User: The target is a HEPN domain-containing protein from Bacilli, possibly one domain of it.
Target sequence: MAHIPIEAVPYLESAIYLPMLLIVLDKDHAQIEAGQFKLKRPYFHLIEEARKIAHEDLKKTKAYLTHRNLRVERGNSDEMFTEYYFYFQQAMEIRRYSNIRLRNKVESLLDLYFKKASQVIKEVSHFE
Starting minibinder: SSKQMKKASKYAKKLRKKMKVVLKNPDDLDATWKVMGQAMRLAKKVAKDNGFPLTIKEVPDDDDAGDGVTRAKLSLKQAARALNKTLKFVKKNA

In silico complex, binder last:
């Protein structure tokens, strides 16, 4: 009987975090659009590029999981915790993540993806 | 086995009754943790006895200092869901 492979856990977790990151990017885009910012275009450009990169990474993550017959399912969510089920063959792993930890991880990813987006934008501007 | 699963289901129903009583008085932390532990041990035993690998894991939270009564109540509800999920999983795949 096999357990969930330890090397697959980052991909299972990316399948949790990247959809959450995309929701945050969409909501922040809407808040900036509605807000009192004087100049909005650079923020929209950054968010759109970060979103594109996150979608590409989510696609790769889903391909990895599908190829190895791995699944993640979101379970119950309450004011403190959210549950996830990882599946591999006959194995099931029940995980409880604190909502604070999930939020902190998504915030770290937002910082990382803005850095990735900035690099792509810089490369494109070099070409004209 | 069918006989073991029937015994486990009967015990799970007994635990469910205990959980309902404990949730009405969640200030009794000792009772809450005891019933939670019983539910978690039953889930692990059912999975082990039927040859299904089961891991139940809490992902650490460095900044979570939540209310002790609230944490115990949520942990008991989680244990009930884990037991239920495990019984259904084993029953479906046995």
């Amino acid at each position: 009987m096999a357990h969930i492979p330890i090397e697959a856990v980052p991909y299972l977790e990316s399948a949790i975090y990247l959809p959450m990151l995309l929701i945050v990017l969409d909501k922040d885009h809407a808040q900036i659009e509605a807000g009192q910012f004087k100049l909005k275009r650079p923020y929209f450009h950054l968010i759109e590029e970060a979103r594109k990169i996150a979608h590409e990474d989510l696609k790769k993550t889903k391909a990895y999981l599908t190829h190895r017959n791995l699944r993640v399912e979101r379970g119950n969510s309450d004011e403190m915790f959210t549950e996830y089920y990882f599946y591999f063959q006959q194995a099931m792993e029940i995980r409880r993540y604190s909502n604070i930890r999930l939020r902190n991880k998504v915030e770290s990813l937002l910082d990382l993806y803005f850095k990735k987006a900035s690099q792509v934008i810089k490369e494109v501007s070099h070409f004209e | 086995s069918s006989k073991q699963m029937k015994k486990a289901s009967k015990y799970a129903k007994k635990l469910r009754k205990k959980m309902k009583v404990v949730l009405k008085n969640p200030d009794d932390l000792d009772a809450t943790w005891k019933v939670m532990g019983q539910a978690m041990r039953l889930a692990k035993k059912v999975a082990k006895d039927n040859g299904f690998p089961l891991t139940i894991k809490e992902v650490p939270d460095d900044d979570d200092a939540g209310d002790g009564v609230t944490r115990a109540k949520l942990s008991l509800k989680q244990a009930a869901r884990a037991l239920n999920k495990t019984l259904k999983f084993v029953k479906k795949n046995a």
All structures here, and every rise, fall or flat result, are computed estimates rather than measurements.

User: Trial 1 is Leu54→Phe + Asp63→Val on the binder. Leu54, on the binder's strand, packs against target Met92 and Ile94. Asp63, in a loop, only grazes target Ile100 and Asn104. Is the variant worse at binding than the incumbent, here the starting design?

Expert: Yes, it is predicted to be worse, so the incumbent stays. The model finds no reliable placement for the variant, so there are no new contacts to read. Phe may be too bulky for Leu54's place, but the swap at 63 also removes a charge, and the two effects can't be separated.

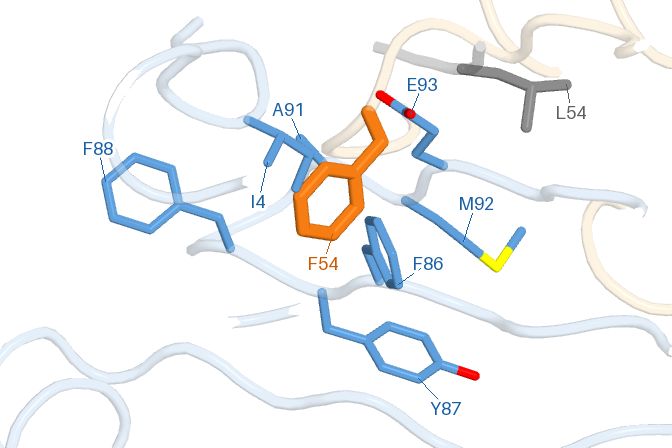
Binder Leu54→Phe laid onto the earlier design's pose, with the old side chain gray, the new one orange and target residues including Met92 and Ile94 blue. Each close-up shows one of several predicted models, with close polar atoms joined by dashes; the text follows the consensus of the predictions, so the two can differ.

User: Trial 2 is Phe52→Thr + Arg81→Met. Phe52, in a loop, packs on target Gln90. Arg81, on the binder's helix 3, packs on target Asn76 and forms a salt bridge with target Glu83. Does the pair reduce the binder's affinity for the target?

Expert: Yes, by a large margin in the prediction, and the incumbent is kept. Again no dependable pose emerges. Met has no charge, so it cannot keep the salt bridge to Glu83. That is a likely contributor, though Thr52 arrived at the same time.

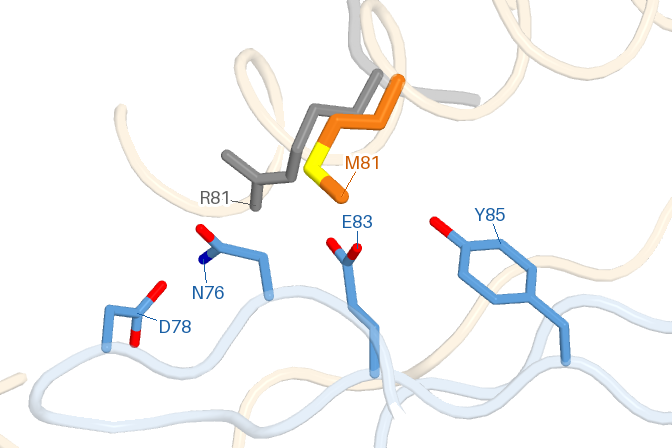
Binder Arg81→Met laid onto the earlier design's pose, near target Asn76, Asp78, Glu83 and Tyr85.

User: Trial 3 is a single swap, Val59→Leu. Val59 sits on the binder's strand, where its backbone hydrogen-bonds with the backbone of target Arg96 and its side chain packs on target Tyr97 and Arg101. True or false: the swap strengthens binding.

Expert: False; predicted binding gets far weaker, and Val59 stays. The variant's position at the interface is unresolved. Both side chains are nonpolar and Leu is only slightly larger, so neither the chemistry nor the contacts explain so large a drop.

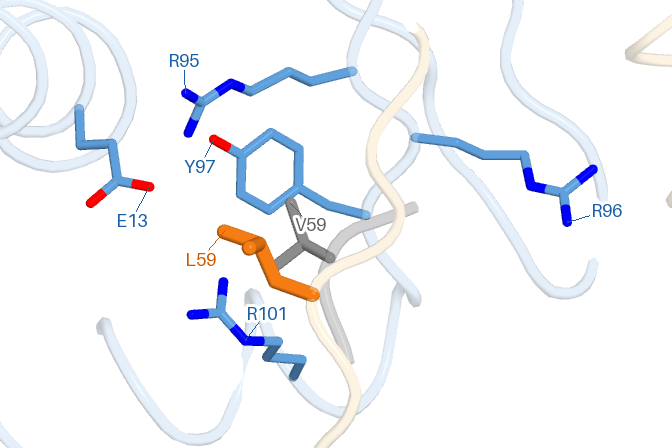
Binder Val59→Leu beside target Arg95, Arg96, Tyr97 and Arg101.

User: Trial 4 is Phe52→Leu + Arg81→Lys. The old contacts are those of trial 2: Phe52 on target Gln90, and Arg81 on target Asn76 and Glu83. Good idea or bad idea for binding?

Expert: Bad idea; predicted binding drops sharply and the incumbent holds. No trustworthy pose comes back. Lys keeps Arg's positive charge, so loss of charge can't be the reason here. Which of the two swaps does the damage is open.

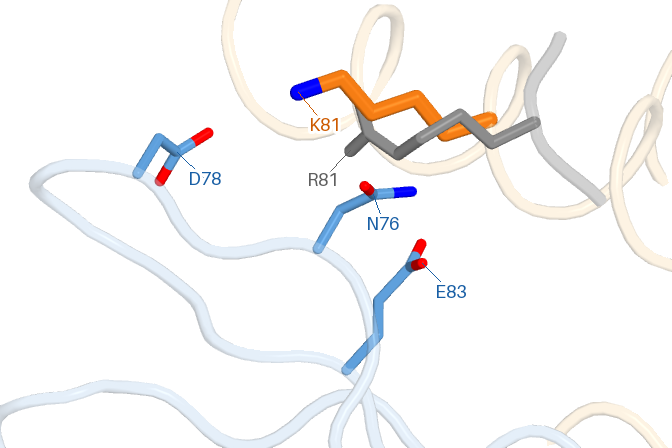
Binder Arg81→Lys near target Asn76, Asp78 and Glu83.

User: Trial 5 is Asp64→Asn + Leu74→Trp. Asp64, in a loop, makes only slight contact with target Met80 and Ile100. Leu74, on helix 3, packs on target Asp78, Glu79, Met80 and Phe81. In which direction does affinity shift?

Expert: Downward, and by a lot, according to the prediction; the incumbent is unchanged. The new contacts can't be read with any confidence. Trp is much larger than Leu and may not fit the space Leu74 fills, but the loss of charge at 64 is tested in the same variant.

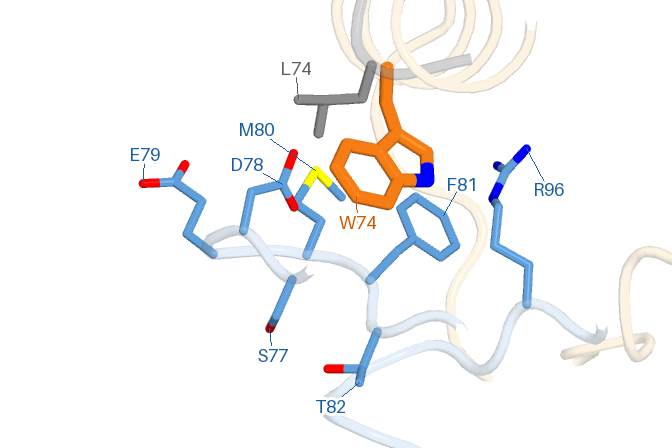
Binder Leu74→Trp among target residues including Asp78, Glu79, Met80 and Phe81.

User: Trial 6 is Ile56→Leu alone. Ile56 is on the binder's strand and packs on target Ile94. Verdict?

Expert: Detrimental, with a large predicted loss, so Ile56 stays. The variant has no settled pose. Ile and Leu match in size and polarity, which leaves side-chain shape as the likely difference.

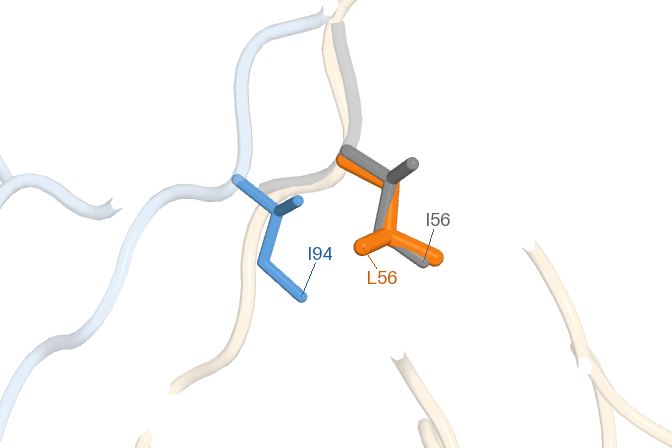
Binder Ile56→Leu facing target Ile94.

User: Trial 7 is Arg81→Lys + Ala82→Tyr, both on helix 3. Arg81 has its salt bridge with target Glu83 and its packing on target Asn76; Ala82 just brushes target Ile94. Is this variant worse than the incumbent?

Expert: Yes, far worse in the prediction, and it is dropped. No clear pose is available. Tyr is far bulkier than Ala and may crowd the spot near Ile94, but Lys81 is present too, so the blame can't be assigned.

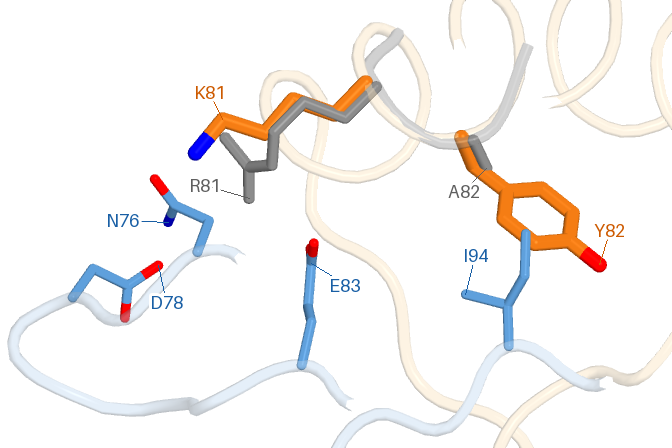
Binder Arg81→Lys and Ala82→Tyr laid onto the earlier design's pose, near target Asn76, Asp78, Glu83 and Ile94.

User: Trial 8 is Glu58→Lys + Leu74→Tyr. Glu58, on the strand, forms a salt bridge with target Arg96. Leu74 packs on target Asp78, Glu79, Met80 and Phe81. Does the pair reduce affinity?

Expert: Yes, a large reduction is predicted, and the incumbent remains. The interface can't be modelled reliably. Lys58 would set a positive charge where Glu58 had paired with positive Arg96, a probable source of repulsion, though Tyr74 may contribute.

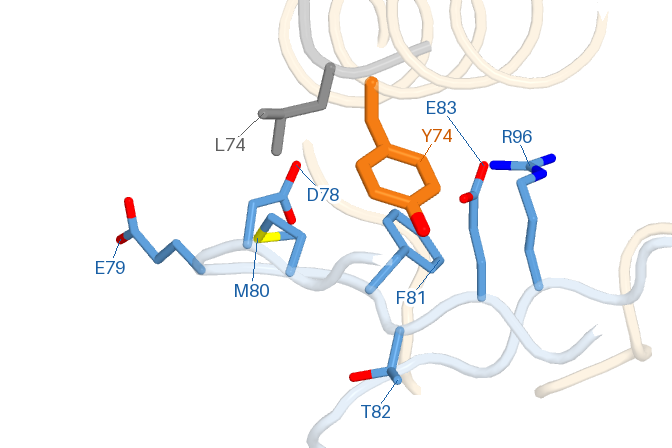
Binder Leu74→Tyr among target residues including Asp78, Met80, Phe81 and Arg96.

User: Trial 9 is Pro60→Ala. Pro60 is in a loop, and its backbone hydrogen-bonds to target Arg101. True or false: this strengthens binding.

Expert: True; predicted binding improves greatly, and Ala60 enters the new incumbent. Yet Ala60 only lightly touches target Ser98 and Arg101, and binder Asp61 loses its hydrogen bond and packing on Ser98. The one gain is binder Arg81 packing on target Glu83. These contacts don't explain the improvement.

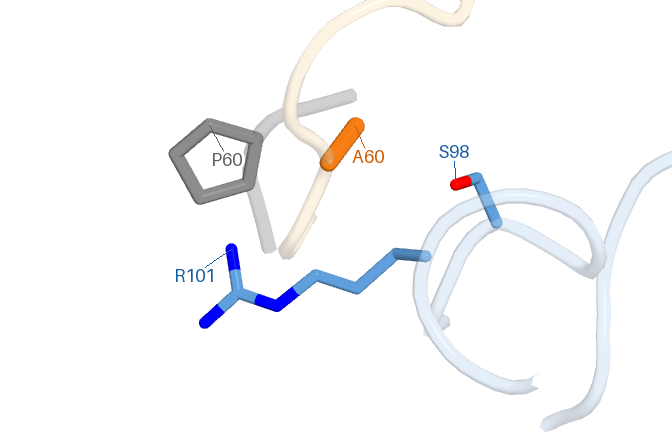
Binder Pro60→Ala near target Ser98 and Arg101.

User: Trial 10 is Ala60→Pro + Gln78→Phe. The first restores the original loop residue in place of Ala60, which has only slight contacts. Gln78, on helix 3, packs on target Glu83 and Arg96. Good idea or bad idea?

Expert: Good idea; predicted affinity rises further, and both swaps are carried forward. Pro60 regains its backbone hydrogen bond to target Arg101. Phe78 keeps Gln78's two contacts and adds target Ile94, where a nonpolar ring plausibly suits a nonpolar neighbor. With Pro60 back, the incumbent differs from the starting design only at 78, so Phe78 by itself accounts for the predicted gain over the start.

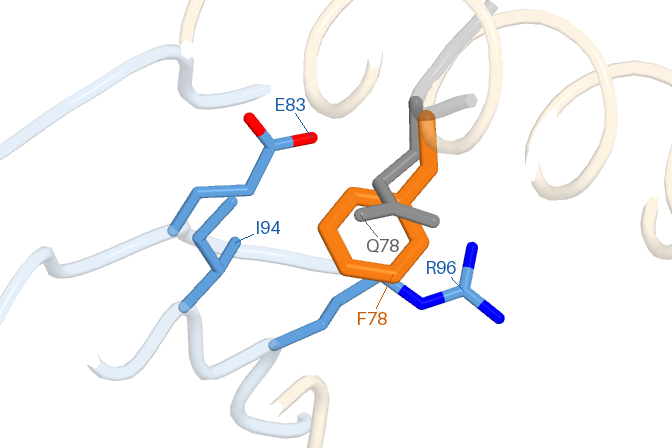
Binder Gln78→Phe near target Glu83, Ile94 and Arg96.

User: Trial 11 is Ala65→Arg + Ala82→Leu. Ala65, in a loop, barely reaches target Met80, and Ala82, on helix 3, packs on target Ile94. Which way does affinity move?

Expert: Downward, the prediction says, so both Ala residues stay. Arg65 finds no steady partner on the target, and Leu82 still packs only on Ile94. Elsewhere, binder Ile56 loses its packing on Ile94, and binder Thr55 its hydrogen bond to target His3. The bulkier Leu82 may disturb its surroundings, but the pair isn't separated.

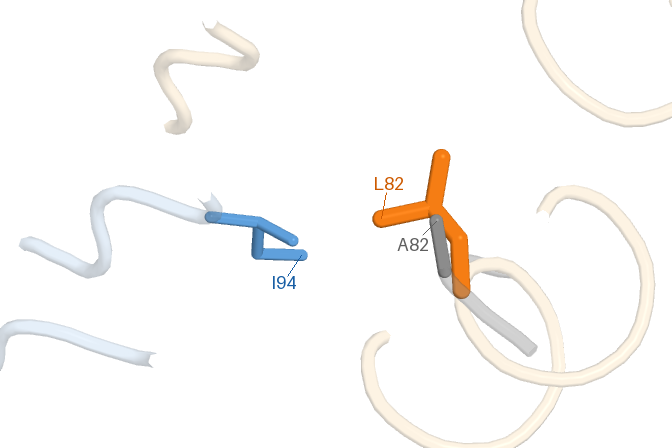
Binder Ala82→Leu beside target Ile94.

User: Trial 12 is Val59→Leu + Ser75→Asp. Val59 has the strand contacts described in trial 3, with target Arg96, Tyr97 and Arg101. Ser75, on helix 3, hydrogen-bonds to target Arg96. Verdict?

Expert: Beneficial: binding is predicted to be better, and both swaps join the incumbent. Leu59 now also packs on target Arg95 and pairs through its backbone with target Ser98 as well as Arg96. Asp75 forms a salt bridge with Arg96, a sensible match of opposite charges. Leu59 failed alone in the starting design, so its effect seems to depend on context, but the trial doesn't show whether Asp75 or Phe78 makes the difference.

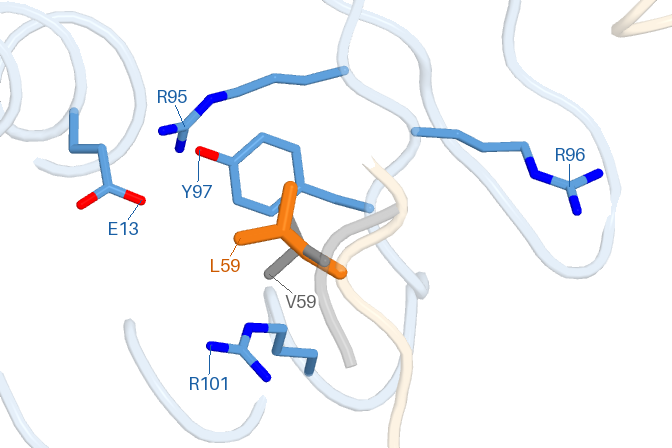
Binder Val59→Leu near target Arg95, Arg96, Tyr97 and Arg101.

User: Trial 13 is Pro60→Asn + Ala65→Met, both in the loop. Pro60 has its backbone hydrogen bond to target Arg101; Ala65 barely meets target Met80. Is the variant worse than the incumbent?

Expert: No, the two are predicted to be comparable, and the incumbent is kept. Asn60's side chain hydrogen-bonds to the backbone of target Ser98, while Met65 still barely meets Met80. Binder Asp61 gains a salt bridge with Arg101, but it and binder Asp63 lose packing on target Ile100. Gains and losses may simply offset.

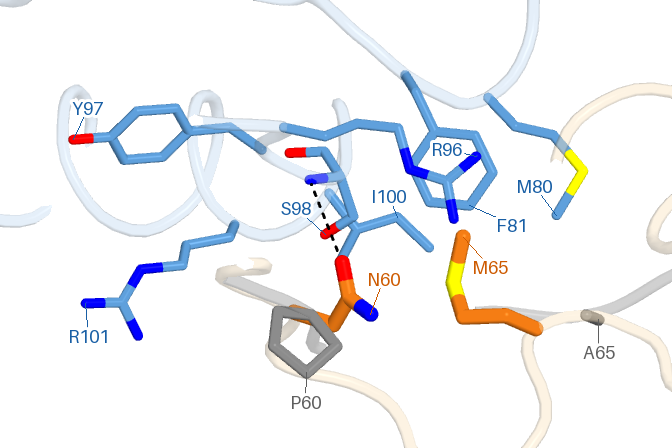
Binder Pro60→Asn and Ala65→Met, with target residues including Met80, Ser98, Ile100 and Arg101.

User: Trial 14 is Arg81→Asp + Ala82→Arg on helix 3. Arg81 packs on target Asn76 and pairs with target Glu83; Ala82 lightly touches target Ile94. Does this reduce affinity?

Expert: Yes, the prediction is a drop, and the incumbent stands. Asp81 hydrogen-bonds to target Asn76 and Tyr85 but gives up the salt bridge with Glu83. Arg82 takes over that salt bridge, yet it lies close to target Arg96, and this like-charge contact may be part of the cost.

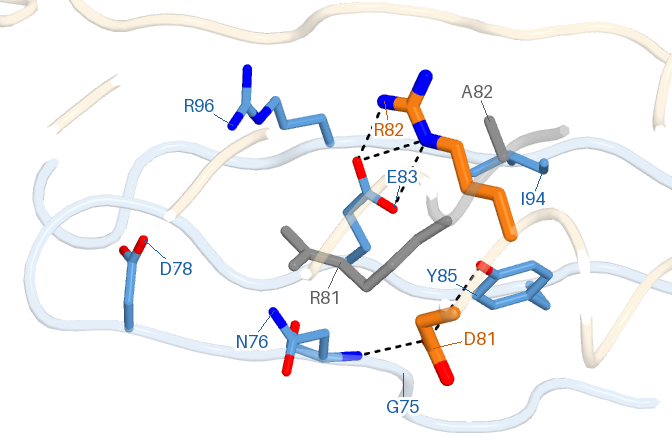
Binder Arg81→Asp and Ala82→Arg, with target residues including Asn76, Glu83, Tyr85 and Arg96.

User: Trial 15 is Lys57→Arg + Asp61→Glu. Lys57, on the strand, pairs through its backbone with target Ile94 and Arg96 and lies near target Arg95. Asp61, in the loop, hydrogen-bonds to target Asn104 and packs on target Ile100 and Arg101. True or false: this strengthens binding.

Expert: False; predicted binding is essentially unchanged, and the incumbent stays. Arg57 adds a salt bridge with target Glu93 but remains close to Arg95. Glu61 exchanges the Asn104 hydrogen bond for a salt bridge with Arg101. Each swap preserves its residue's charge, which may be why little changes.

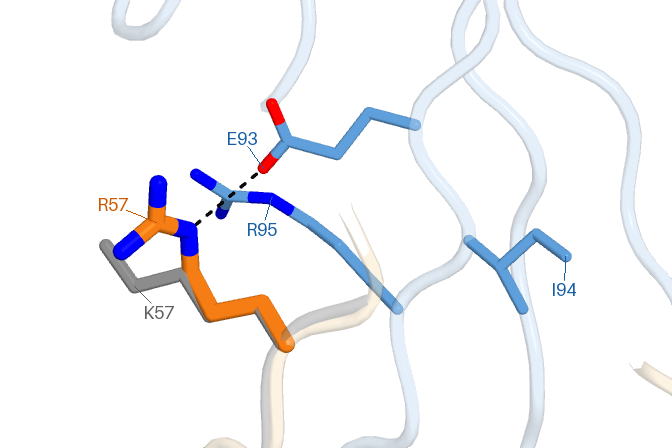
Binder Lys57→Arg near target Glu93, Ile94 and Arg95.

User: Trial 16 is Phe52→Thr alone. Phe52, in the loop, packs on target Gln90. Good idea or bad idea?

Expert: Neither, really; predicted binding holds steady, and Phe52 is retained. Thr52 hardly contacts Gln90, so the packing it gives up probably contributes little.

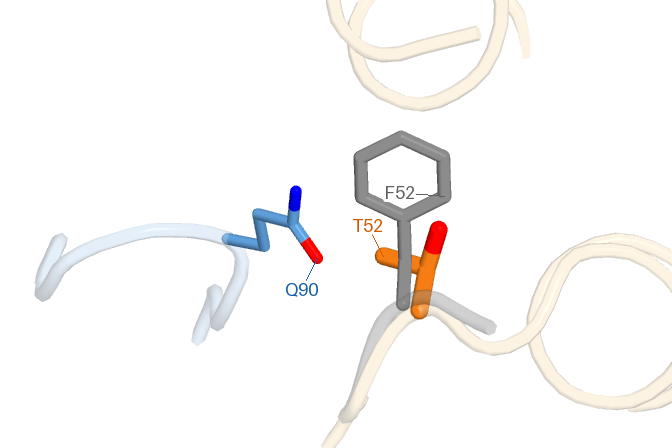
Binder Phe52→Thr near target Gln90.

User: Which design is the overall best?

Expert: The incumbent from trial 12, predicted to bind far better than the start. It carries Val59→Leu, Ser75→Asp and Gln78→Phe.
Final design: SSKQMKKASKYAKKLRKKMKVVLKNPDDLDATWKVMGQAMRLAKKVAKDNGFPLTIKELPDDDDAGDGVTRAKLDLKFAARALNKTLKFVKKNA

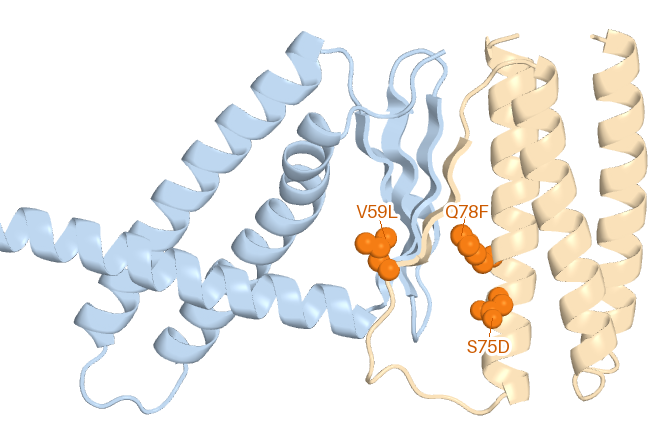
The whole final complex, target pale blue and binder pale orange, with the side chains that differ from the start as orange spheres.

User: So what does this target want from a binder?

Expert: The predictions favor a binder strand, residues 54 to 59, paired with target residues 92 to 98, and a helix packed alongside. On the strand, they favor Ile at 56, where even Leu costs a lot. Leu59 is favored only alongside Asp75 and Phe78; alone in the starting design it loses badly.

On the helix, the clearest lesson is a large nonpolar ring at 78, against target Ile94, Glu83 and Arg96. A negative residue at 75 suits target Arg96, though it was tried only together with Leu59. Arg81 looks worth keeping opposite Glu83: Met, Lys and Asp all appear in losing variants, but always with a second swap. The same doubt applies to keeping Leu at 54 and 74, and a small residue at 82.

What to avoid, on these predictions, is extra bulk at 74 or 82 and new positive charge facing Arg96 from 58 or 82, again judged from paired swaps. Positions 52, 57, 60 and 61 look more forgiving in the later design, so they offer room to vary but little expected gain.